# Side-chain substitutions in a minibinder against DUF4926

Target, the bacterial protein DUF4926: MIPDIGDIIELVTDIPEKNLRAGVRGAVVHCHGNDVYEIEFTDENGETLDFSALHAKHFIVVWRAETRQWIPIAEQTSALVAGLPDDAAKEVLDFARFLFMRNYQSAGYKVLRKNSLSQHKHHTQIV

Starting design, a 64-residue helical minibinder: MIPAREMLEYVRRRKREAGPEERAALNGIIRPDVYLLMRDSPTLEDFAERLAEEVAKEAARRAQ

Here is the predicted structure of the unmutated complex.
Amino acid sequence: MIPDIGDIIELVTDIPEKNLRAGVRGAVVHCHGNDVYEIEFTDENGETLDFSALHAKHFIVVWRAETRQWIPIAEQTSALVAGLPDDAAKEVLDFARFLFMRNYQSAGYKVLRKNSLSQHKHHTQIV
Amino acid sequence: MIPAREMLEYVRRRKREAGPEERAALNGIIRPDVYLLMRDSPTLEDFAERLAEEVAKEAARRAQ
Repeated sequence: MIPDIGDIIELVTDIPEKNLRAGVRGAVVHCHGNDVYEIEFTDENGETLDFSALHAKHFIVVWRAETRQWIPIAEQTSALVAGLPDDAAKEVLDFARFLFMRNYQSAGYKVLRKNSLSQHKHHTQIV
Repeated sequence: MIPAREMLEYVRRRKREAGPEERAALNGIIRPDVYLLMRDSPTLEDFAERLAEEVAKEAARRAQ
């Protein structure tokens, strides 16, 4: 996704020399070219804390000014993966497969255990 | 074209200098709309004019 003026971004790296931590959010206020953007960081009252010129590799877009919509988590995850080397992207896919399988098994297991517990008057065997 | 920093500092100065009614109108303009005004303004003079129009709209809305 190409950042544009008014978009809200979130840092995905620490930038210690600028005292910026991953997870902080700011707004795109200018496009410098070559994937470099001027970001305004604000306090809880909307007052400017700082400006920083940042390469798009340091952040993802989390809210679009044009649509006034939050970016879905799946799309934010895709944006992160798109910035990874192929080997790292494959690790993400492998972990996603693990989580998918765990949640499928966990959901099935919980249903089976729930039914088994409701039959406590007799010796119950899990099928 | 002026830097975004000058436009945003202008907004901050206007809020500090404004009386209560103008300050309330300025605070009522959501931040993304300010950024869009900045995008469309090649000079601080153009930005100041666009901002004044938005302030007047917000002040009128609040008076209803």

The site on the target is built mostly from strands, which supply Gly6, Ala27, Val29, His30, His32, Glu38, Glu40, Thr42, Phe51, Trp63 and Arg68. Loops add Ile5, Gly46, Glu47, Thr48 and Ala65.

All structures and binding changes here come from a computational model that judges predicted interfaces, and none is measured. Each candidate is made from the template, meaning the best design so far, and compared with it. The first template is the starting design, which the model cannot place on the target with confidence.

## Candidate 1: tyrosine 35 to serine, arginine 39 to serine

The predicted effect of these substitutions on target engagement is a reduction relative to the template. Both replace long side chains in the binder's third helix with a small polar one. Neither design has a reliable pose, so the loss cannot be traced to a contact or to either substitution. The template stays.

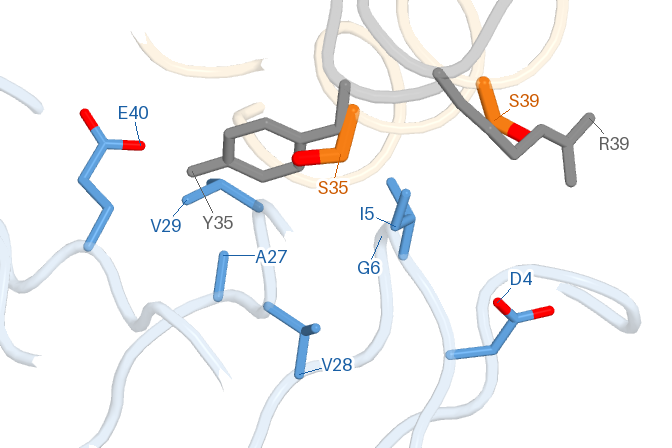
Tyrosine 35 and arginine 39 to serine near target Ile5, Gly6, Ala27, Val29 and Glu40, with old side chains gray, new ones orange and target residues blue. These views use one predicted model apiece and draw its polar contacts as dashes; a bond that most other predictions lack is treated as absent in the text.

## Candidate 2: tyrosine 35 to methionine

Against the template, tyrosine 35 to methionine comes out worse in predicted binding. Methionine offers a flexible hydrophobic chain in place of the ring and its hydroxyl. The binder's placement remains uncertain, leaving no contacts to explain the result, and Tyr35 is kept.

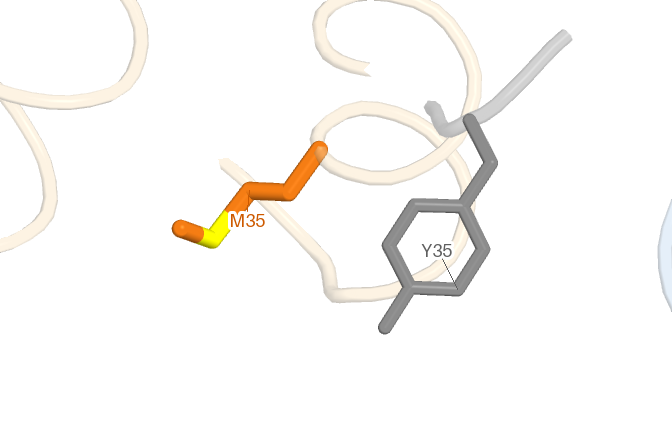
Tyrosine 35 to methionine, with the template laid onto the candidate's pose and no target residue close enough to draw.

## Candidate 3: arginine 5 to alanine, leucine 36 to methionine

The takeaway for this pair is that predicted binding deteriorates. The binder loses a positive charge from its first helix and exchanges one hydrophobic side chain for another in its third. With no dependable pose before or after, the cause is unresolved. Neither substitution is kept.

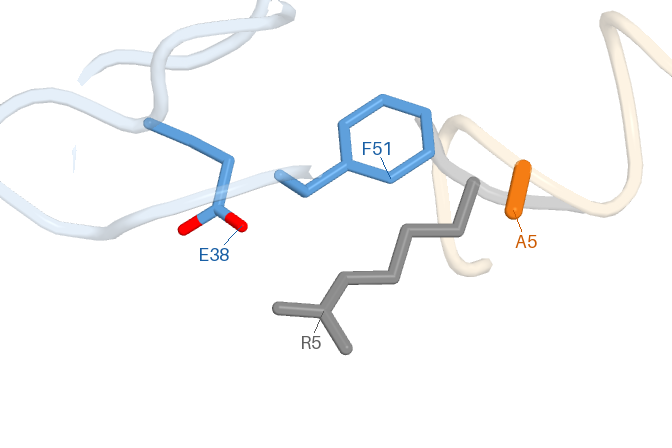
Arginine 5 to alanine, shown with target Glu38 and Phe51.

## Candidate 4: tyrosine 35 to phenylalanine

For this binder, tyrosine 35 to phenylalanine hinders predicted binding. Only the hydroxyl is removed, which suggests that it contributes something the bare ring cannot. The model still settles on no pose that could identify a partner for it, and the template is unchanged.

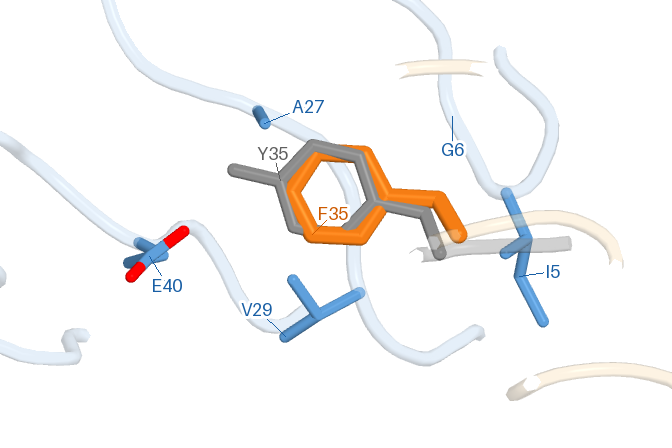
Tyrosine 35 to phenylalanine, shown with target Ile5, Gly6, Ala27, Val29 and Glu40.

## Candidate 5: proline 32 to valine

Carrying proline 32 to valine, the design is predicted to be a much stronger binder than the template. A confident pose appears, with Val32, near the start of the third helix, resting against target Trp63 and Ala65. Valine's compact hydrophobic branch plausibly suits that patch. Replacing proline also restores a backbone NH and relaxes a constraint on the backbone, which may help the helix settle. This candidate becomes the template.

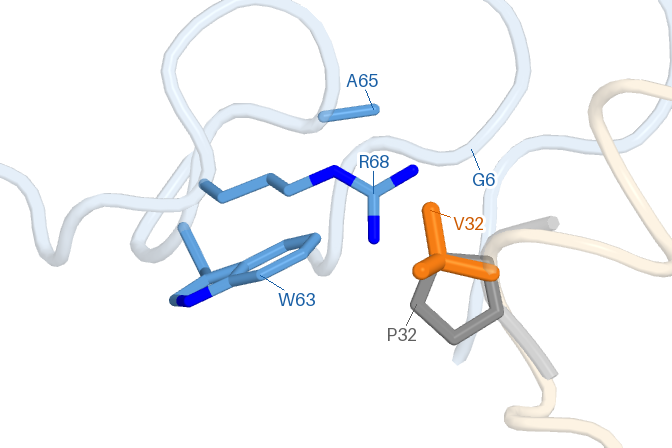
Proline 32 to valine, shown with target Gly6, Trp63, Ala65 and Arg68.

## Candidate 6: leucine 8 to arginine

The leucine 8 to arginine variant falls far short of the template in predicted binding. Leu8, in the first helix, lies against target Val29 and Phe51. Arg8 keeps Phe51 but leaves Val29, and it touches Glu40 and forms a salt bridge with it. Meanwhile, binder Arg31 loses its own bridge to Glu40. The new ion pair thus seems only to displace an existing one, at the cost of hydrophobic packing. Leu8 stays.

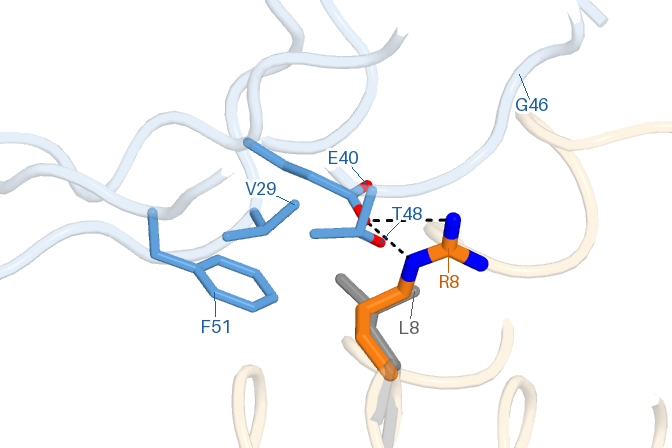
Leucine 8 to arginine, shown with target Val29, Glu40, Gly46, Thr48 and Phe51.

## Candidate 7: alanine 4 to phenylalanine, arginine 5 to phenylalanine

With both phenylalanines in place, modelled target engagement drops sharply relative to the template. Ala4 normally touches target Val29, while Arg5 pairs with Glu38 and leans on Phe51. The candidate has no trustworthy pose. Crowding at position 4 and loss of the charge at position 5 are both plausible causes, and this pair cannot separate them. Both are discarded.

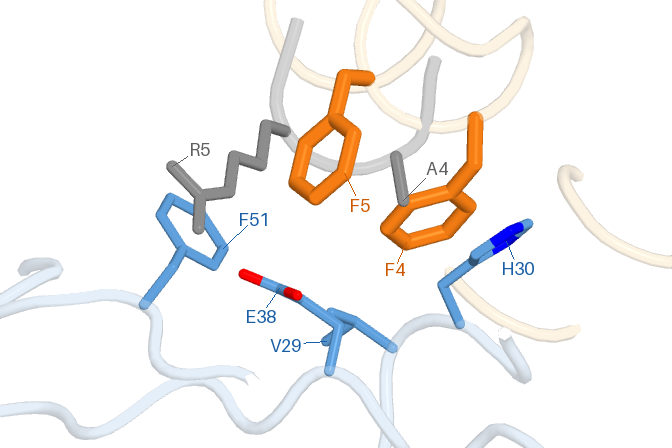
Alanine 4 and arginine 5 to phenylalanine, shown with target Val29, His30, Glu38 and Phe51.

## Candidate 8: lysine 15 to histidine

Set against the template, lysine 15 to histidine is worse in computed binding. Lys15 reaches from the first helix to form a salt bridge with target Glu47. Histidine, shorter and mostly neutral, finds no lasting partner. Binder Leu8 also slips off Val29, and Arg31 loses its hydrogen bond to the Gly46 backbone. The lysine may therefore help hold the neighboring interface in register, and it is retained.

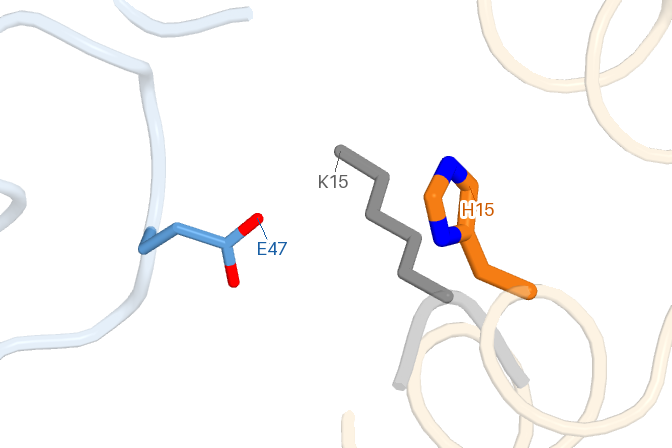
Lysine 15 to histidine, shown with target Glu47.

## Candidate 9: leucine 8 to valine, glutamate 9 to aspartate

Here the takeaway is a large deterioration in predicted binding. Both first-helix side chains get shorter. Val8 still reaches target Phe51 but no longer Val29, and Asp9 gives up the contact that Glu9 makes with Phe51. The Lys15 bridge to Glu47 and the packing of binder Met38 on Val29 also disappear. Lost reach and a lower helix propensity could both contribute, though neither substitution is isolated. The template stands.

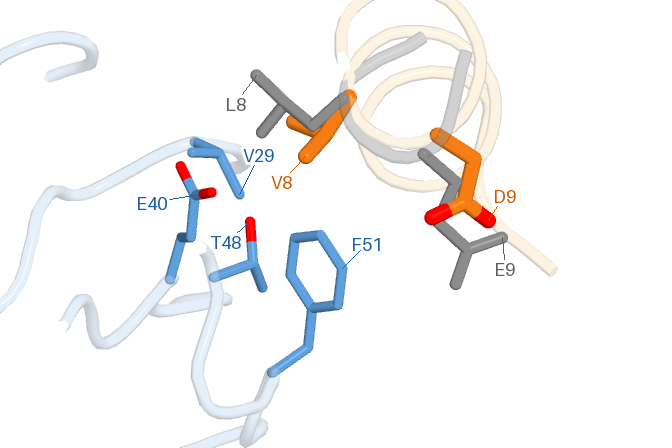
Leucine 8 to valine and glutamate 9 to aspartate, shown with target Val29, Glu40, Thr48 and Phe51.

## Candidate 10: arginine 5 to lysine, isoleucine 30 to glutamate

In this binder, the two substitutions together help predicted binding. Lys5 preserves arginine's salt bridge to target Glu38 and its contact with Phe51, and also packs against Glu38. In the loop before the third helix, Ile30 has no consistent target contact, whereas Glu30 forms a salt bridge with Arg68. That added charge pair is an attractive explanation, but the credit belongs to the substitutions jointly. Both enter the template.

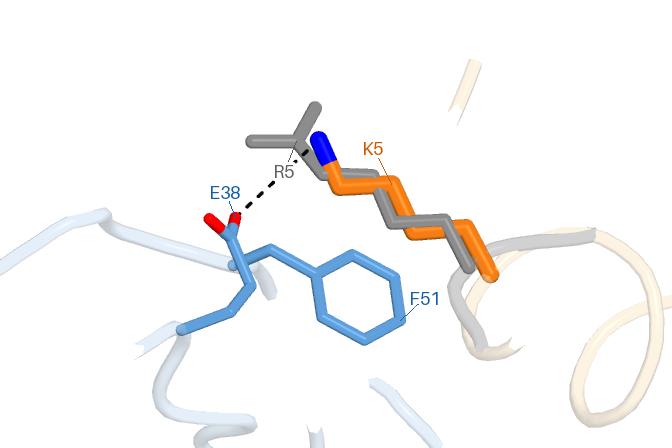
Arginine 5 to lysine, shown with target Glu38 and Phe51.

## Candidate 11: leucine 8 to tyrosine

With leucine 8 changed to tyrosine, the design is expected to bind far more weakly than the template. Leucine's fit against target Val29 and Phe51 gives way to an uncertain pose. A rigid ring with a polar tip may be too large for this space. Together with the arginine and valine candidates, this suggests a preference for a medium-sized aliphatic side chain. Leu8 remains.

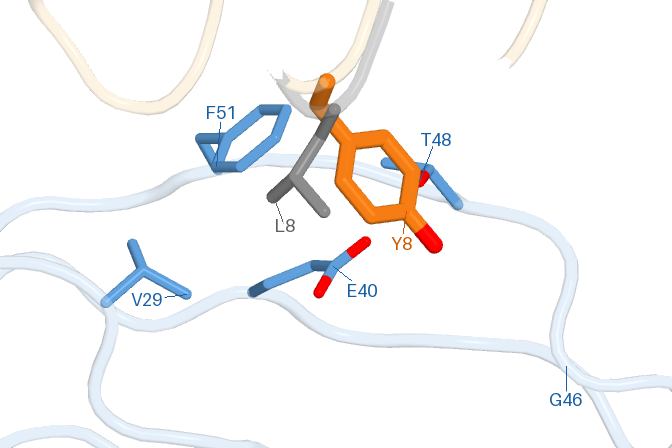
Leucine 8 to tyrosine, shown with target Val29, Glu40, Gly46, Thr48 and Phe51.

## Candidate 12: isoleucine 2 to alanine, arginine 31 to tyrosine

This variant's modelled binding underperforms the template by a wide margin. Ile2, in the binder's N-terminal loop, covers target His30, His32 and Glu38. Arg31, in the third helix, forms a salt bridge with Glu40 and hydrogen bonds with Thr48 and the Gly46 backbone. Alanine offers much less surface, and tyrosine lacks arginine's charge and spread of hydrogen-bond donors. The pose becomes unreliable, and either loss could be responsible. Neither substitution is carried forward.

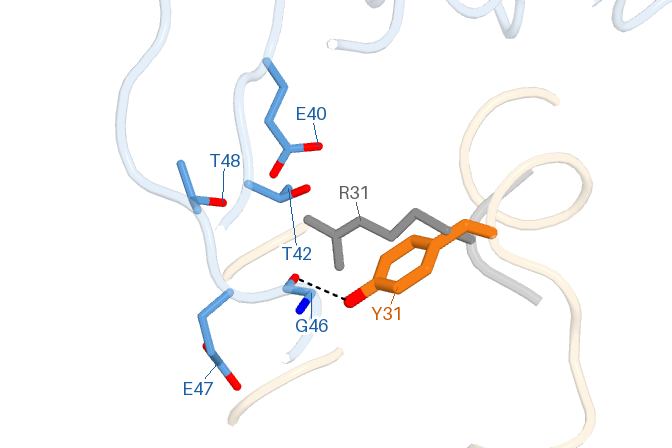
Arginine 31 to tyrosine, shown with target Glu40, Thr42, Gly46, Glu47 and Thr48.

## Candidate 13: valine 32 to isoleucine

Valine 32 to isoleucine reduces predicted target engagement relative to the template. The larger side chain keeps target Trp63 and Ala65 and extends to Gly6 and Arg68, but binder Glu30 loses its salt bridge with Arg68. The extra carbon may crowd that arginine, so the broader packing comes at a polar partner's expense. Val32 is kept.

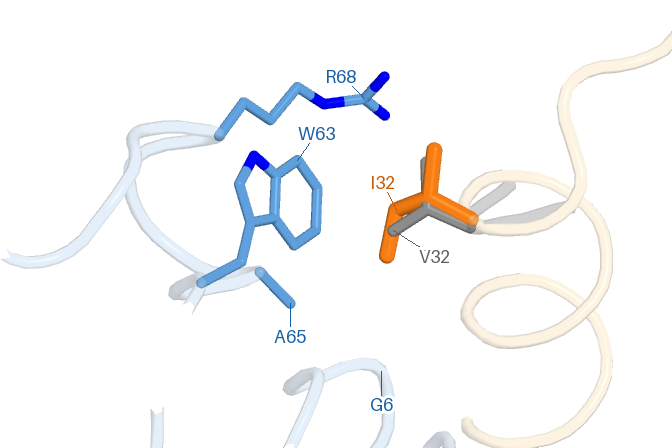
Valine 32 to isoleucine, shown with target Gly6, Trp63, Ala65 and Arg68.

## Candidate 14: tyrosine 35 to lysine

Compared with the template, tyrosine 35 to lysine is far worse in predicted binding. The Tyr35 ring lies over target Gly6, Ala27 and Val29, and the residue hydrogen bonds to Glu40. With lysine, the model can no longer place the binder securely. The site seems to need both a flat ring and a hydroxyl, which would also account for the earlier serine, methionine and phenylalanine results. Tyr35 stays.

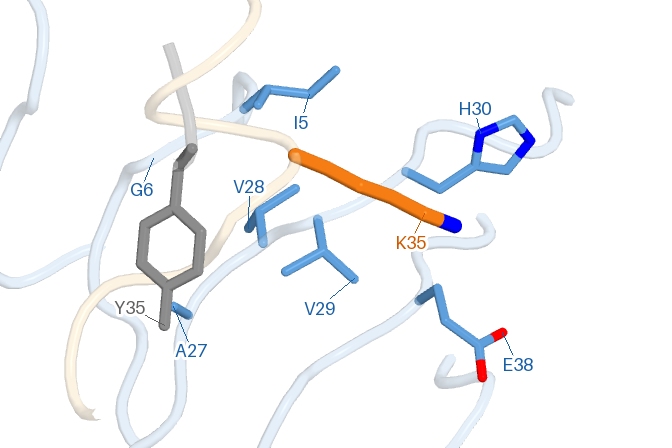
Tyrosine 35 to lysine, with the candidate laid onto the template's pose near target Ile5, Gly6, Ala27, Val29, His30 and Glu38.

## Candidate 15: proline 3 to leucine

The takeaway for proline 3 to leucine is that predicted binding improves. Neither residue, at the start of the first helix, makes a persistent target contact, and binder Met38 even loses its packing on Val29. The contacts do not explain the gain, although a change in how the helix begins is one possibility. Leu3 joins the template.

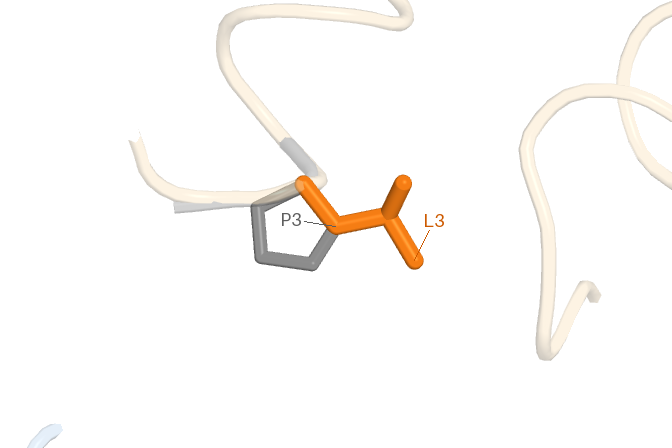
Proline 3 to leucine, with no target residue close enough to draw.

## Candidate 16: alanine 4 to aspartate, leucine 36 to lysine

For this binder, the pair severely hinders computed binding. Ala4 sits against target Val29, and Leu36 only grazes Ile5, Ala65 and Arg68. With both positions charged, no convincing pose remains. Aspartate may be costly to bury against a valine, and lysine may be repelled by Arg68, but their separate effects are unknown. The template is unchanged.

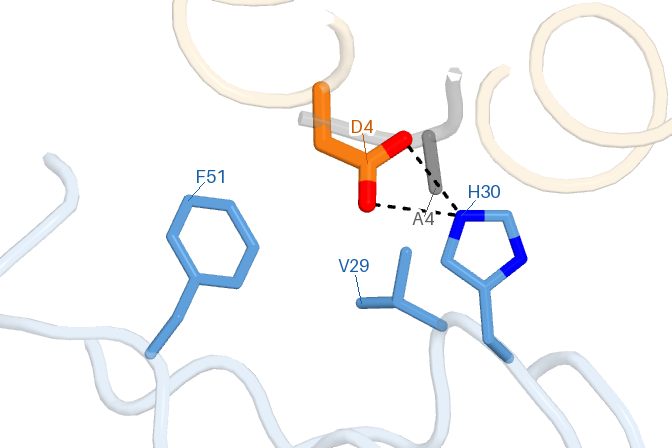
Alanine 4 to aspartate, shown with target Val29, His30 and Phe51.

## Candidate 17: valine 34 to leucine

Carrying valine 34 to leucine, the design is predicted to bind about as well as the template. This third-helix position has no stable target contact with either side chain, which probably explains the tolerance. Binder Arg31 gains packing against Gly46, without a clear benefit. The template keeps Val34.

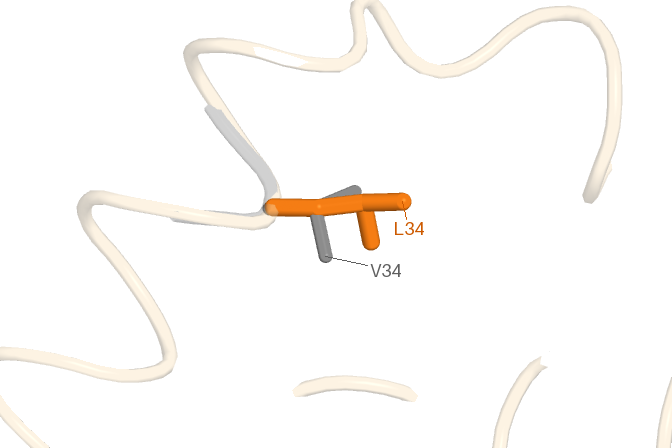
Valine 34 to leucine, with no target residue near enough to be shown.

## Candidate 18: alanine 4 to lysine

The alanine 4 to lysine variant trails the template in predicted binding. In place of alanine's packing on target Val29, Lys4 hydrogen bonds to the Val29 backbone and to His30, and rests against His30. Binder Met1 also gains packing on His30, and Tyr35 on Glu40, but Ile2 comes away from His30, His32 and Glu38. The long side chain appears to displace Ile2, in a trade that the new contacts do not repay. Ala4 is retained.

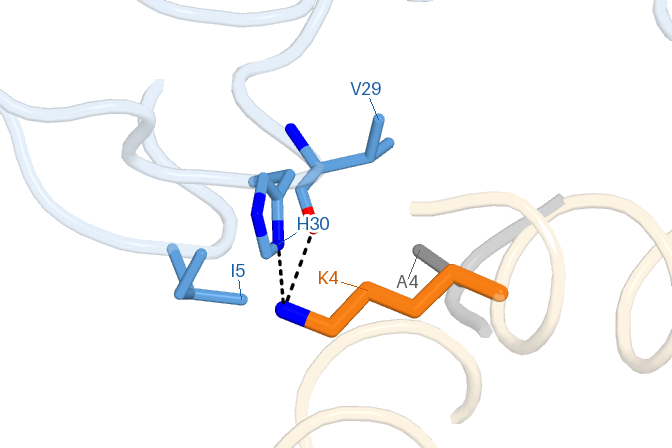
Alanine 4 to lysine, shown with target Ile5, Val29 and His30.

## The resulting design

Best design overall: MILAKEMLEYVRRRKREAGPEERAALNGIERVDVYLLMRDSPTLEDFAERLAEEVAKEAARRAQ

It carries proline 3 to leucine, arginine 5 to lysine, isoleucine 30 to glutamate and proline 32 to valine. Its interface is modelled with confidence, and its predicted binding is far better than that of the starting design.

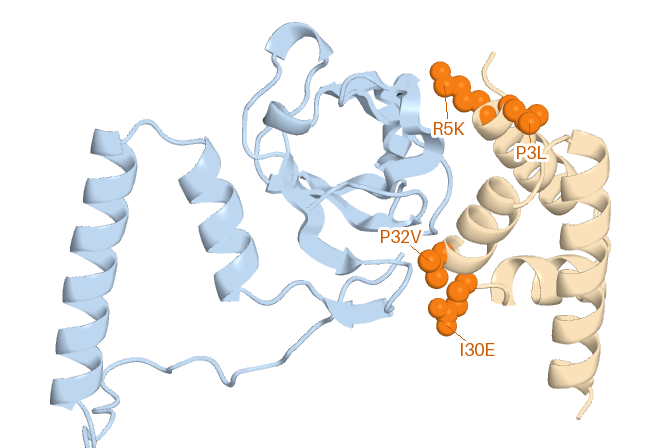
The whole final complex, with the target pale blue, the binder pale orange and the side chains that differ from the start as orange spheres.

## What this target wants from a binder

The predictions favor closely fitted hydrophobic side chains on the target's strands. Binder position 32 does best with valine against Trp63 and Ala65, and position 35 with tyrosine, whose ring covers Gly6, Ala27 and Val29 while its hydroxyl can reach Glu40. Position 8 favors leucine against Phe51. A small residue at position 4 touches Val29 and appears to leave room for Ile2 on His30, His32 and Glu38. Leucine is preferred to proline at position 3, for reasons the contacts do not reveal.

Around that packing, the predictions favor complementary charges. Binder Lys5, Lys15 and Arg31 pair with target Glu38, Glu47 and Glu40 respectively, and Arg31 also bonds to the Gly46 backbone. Binder Glu30 and Asp33 meet target Arg68, and binder Arg39 rests on Ile5. Of these, only Lys15 is tested on its own.

The predictions disfavor proline at position 32, bulk or charge at positions 4 and 8, and every tested replacement for Tyr35. They also caution against judging a substitution by the contacts it adds: Arg8, Ile32 and Lys4 each gain partners while a neighbor loses its own, and each lowers predicted binding.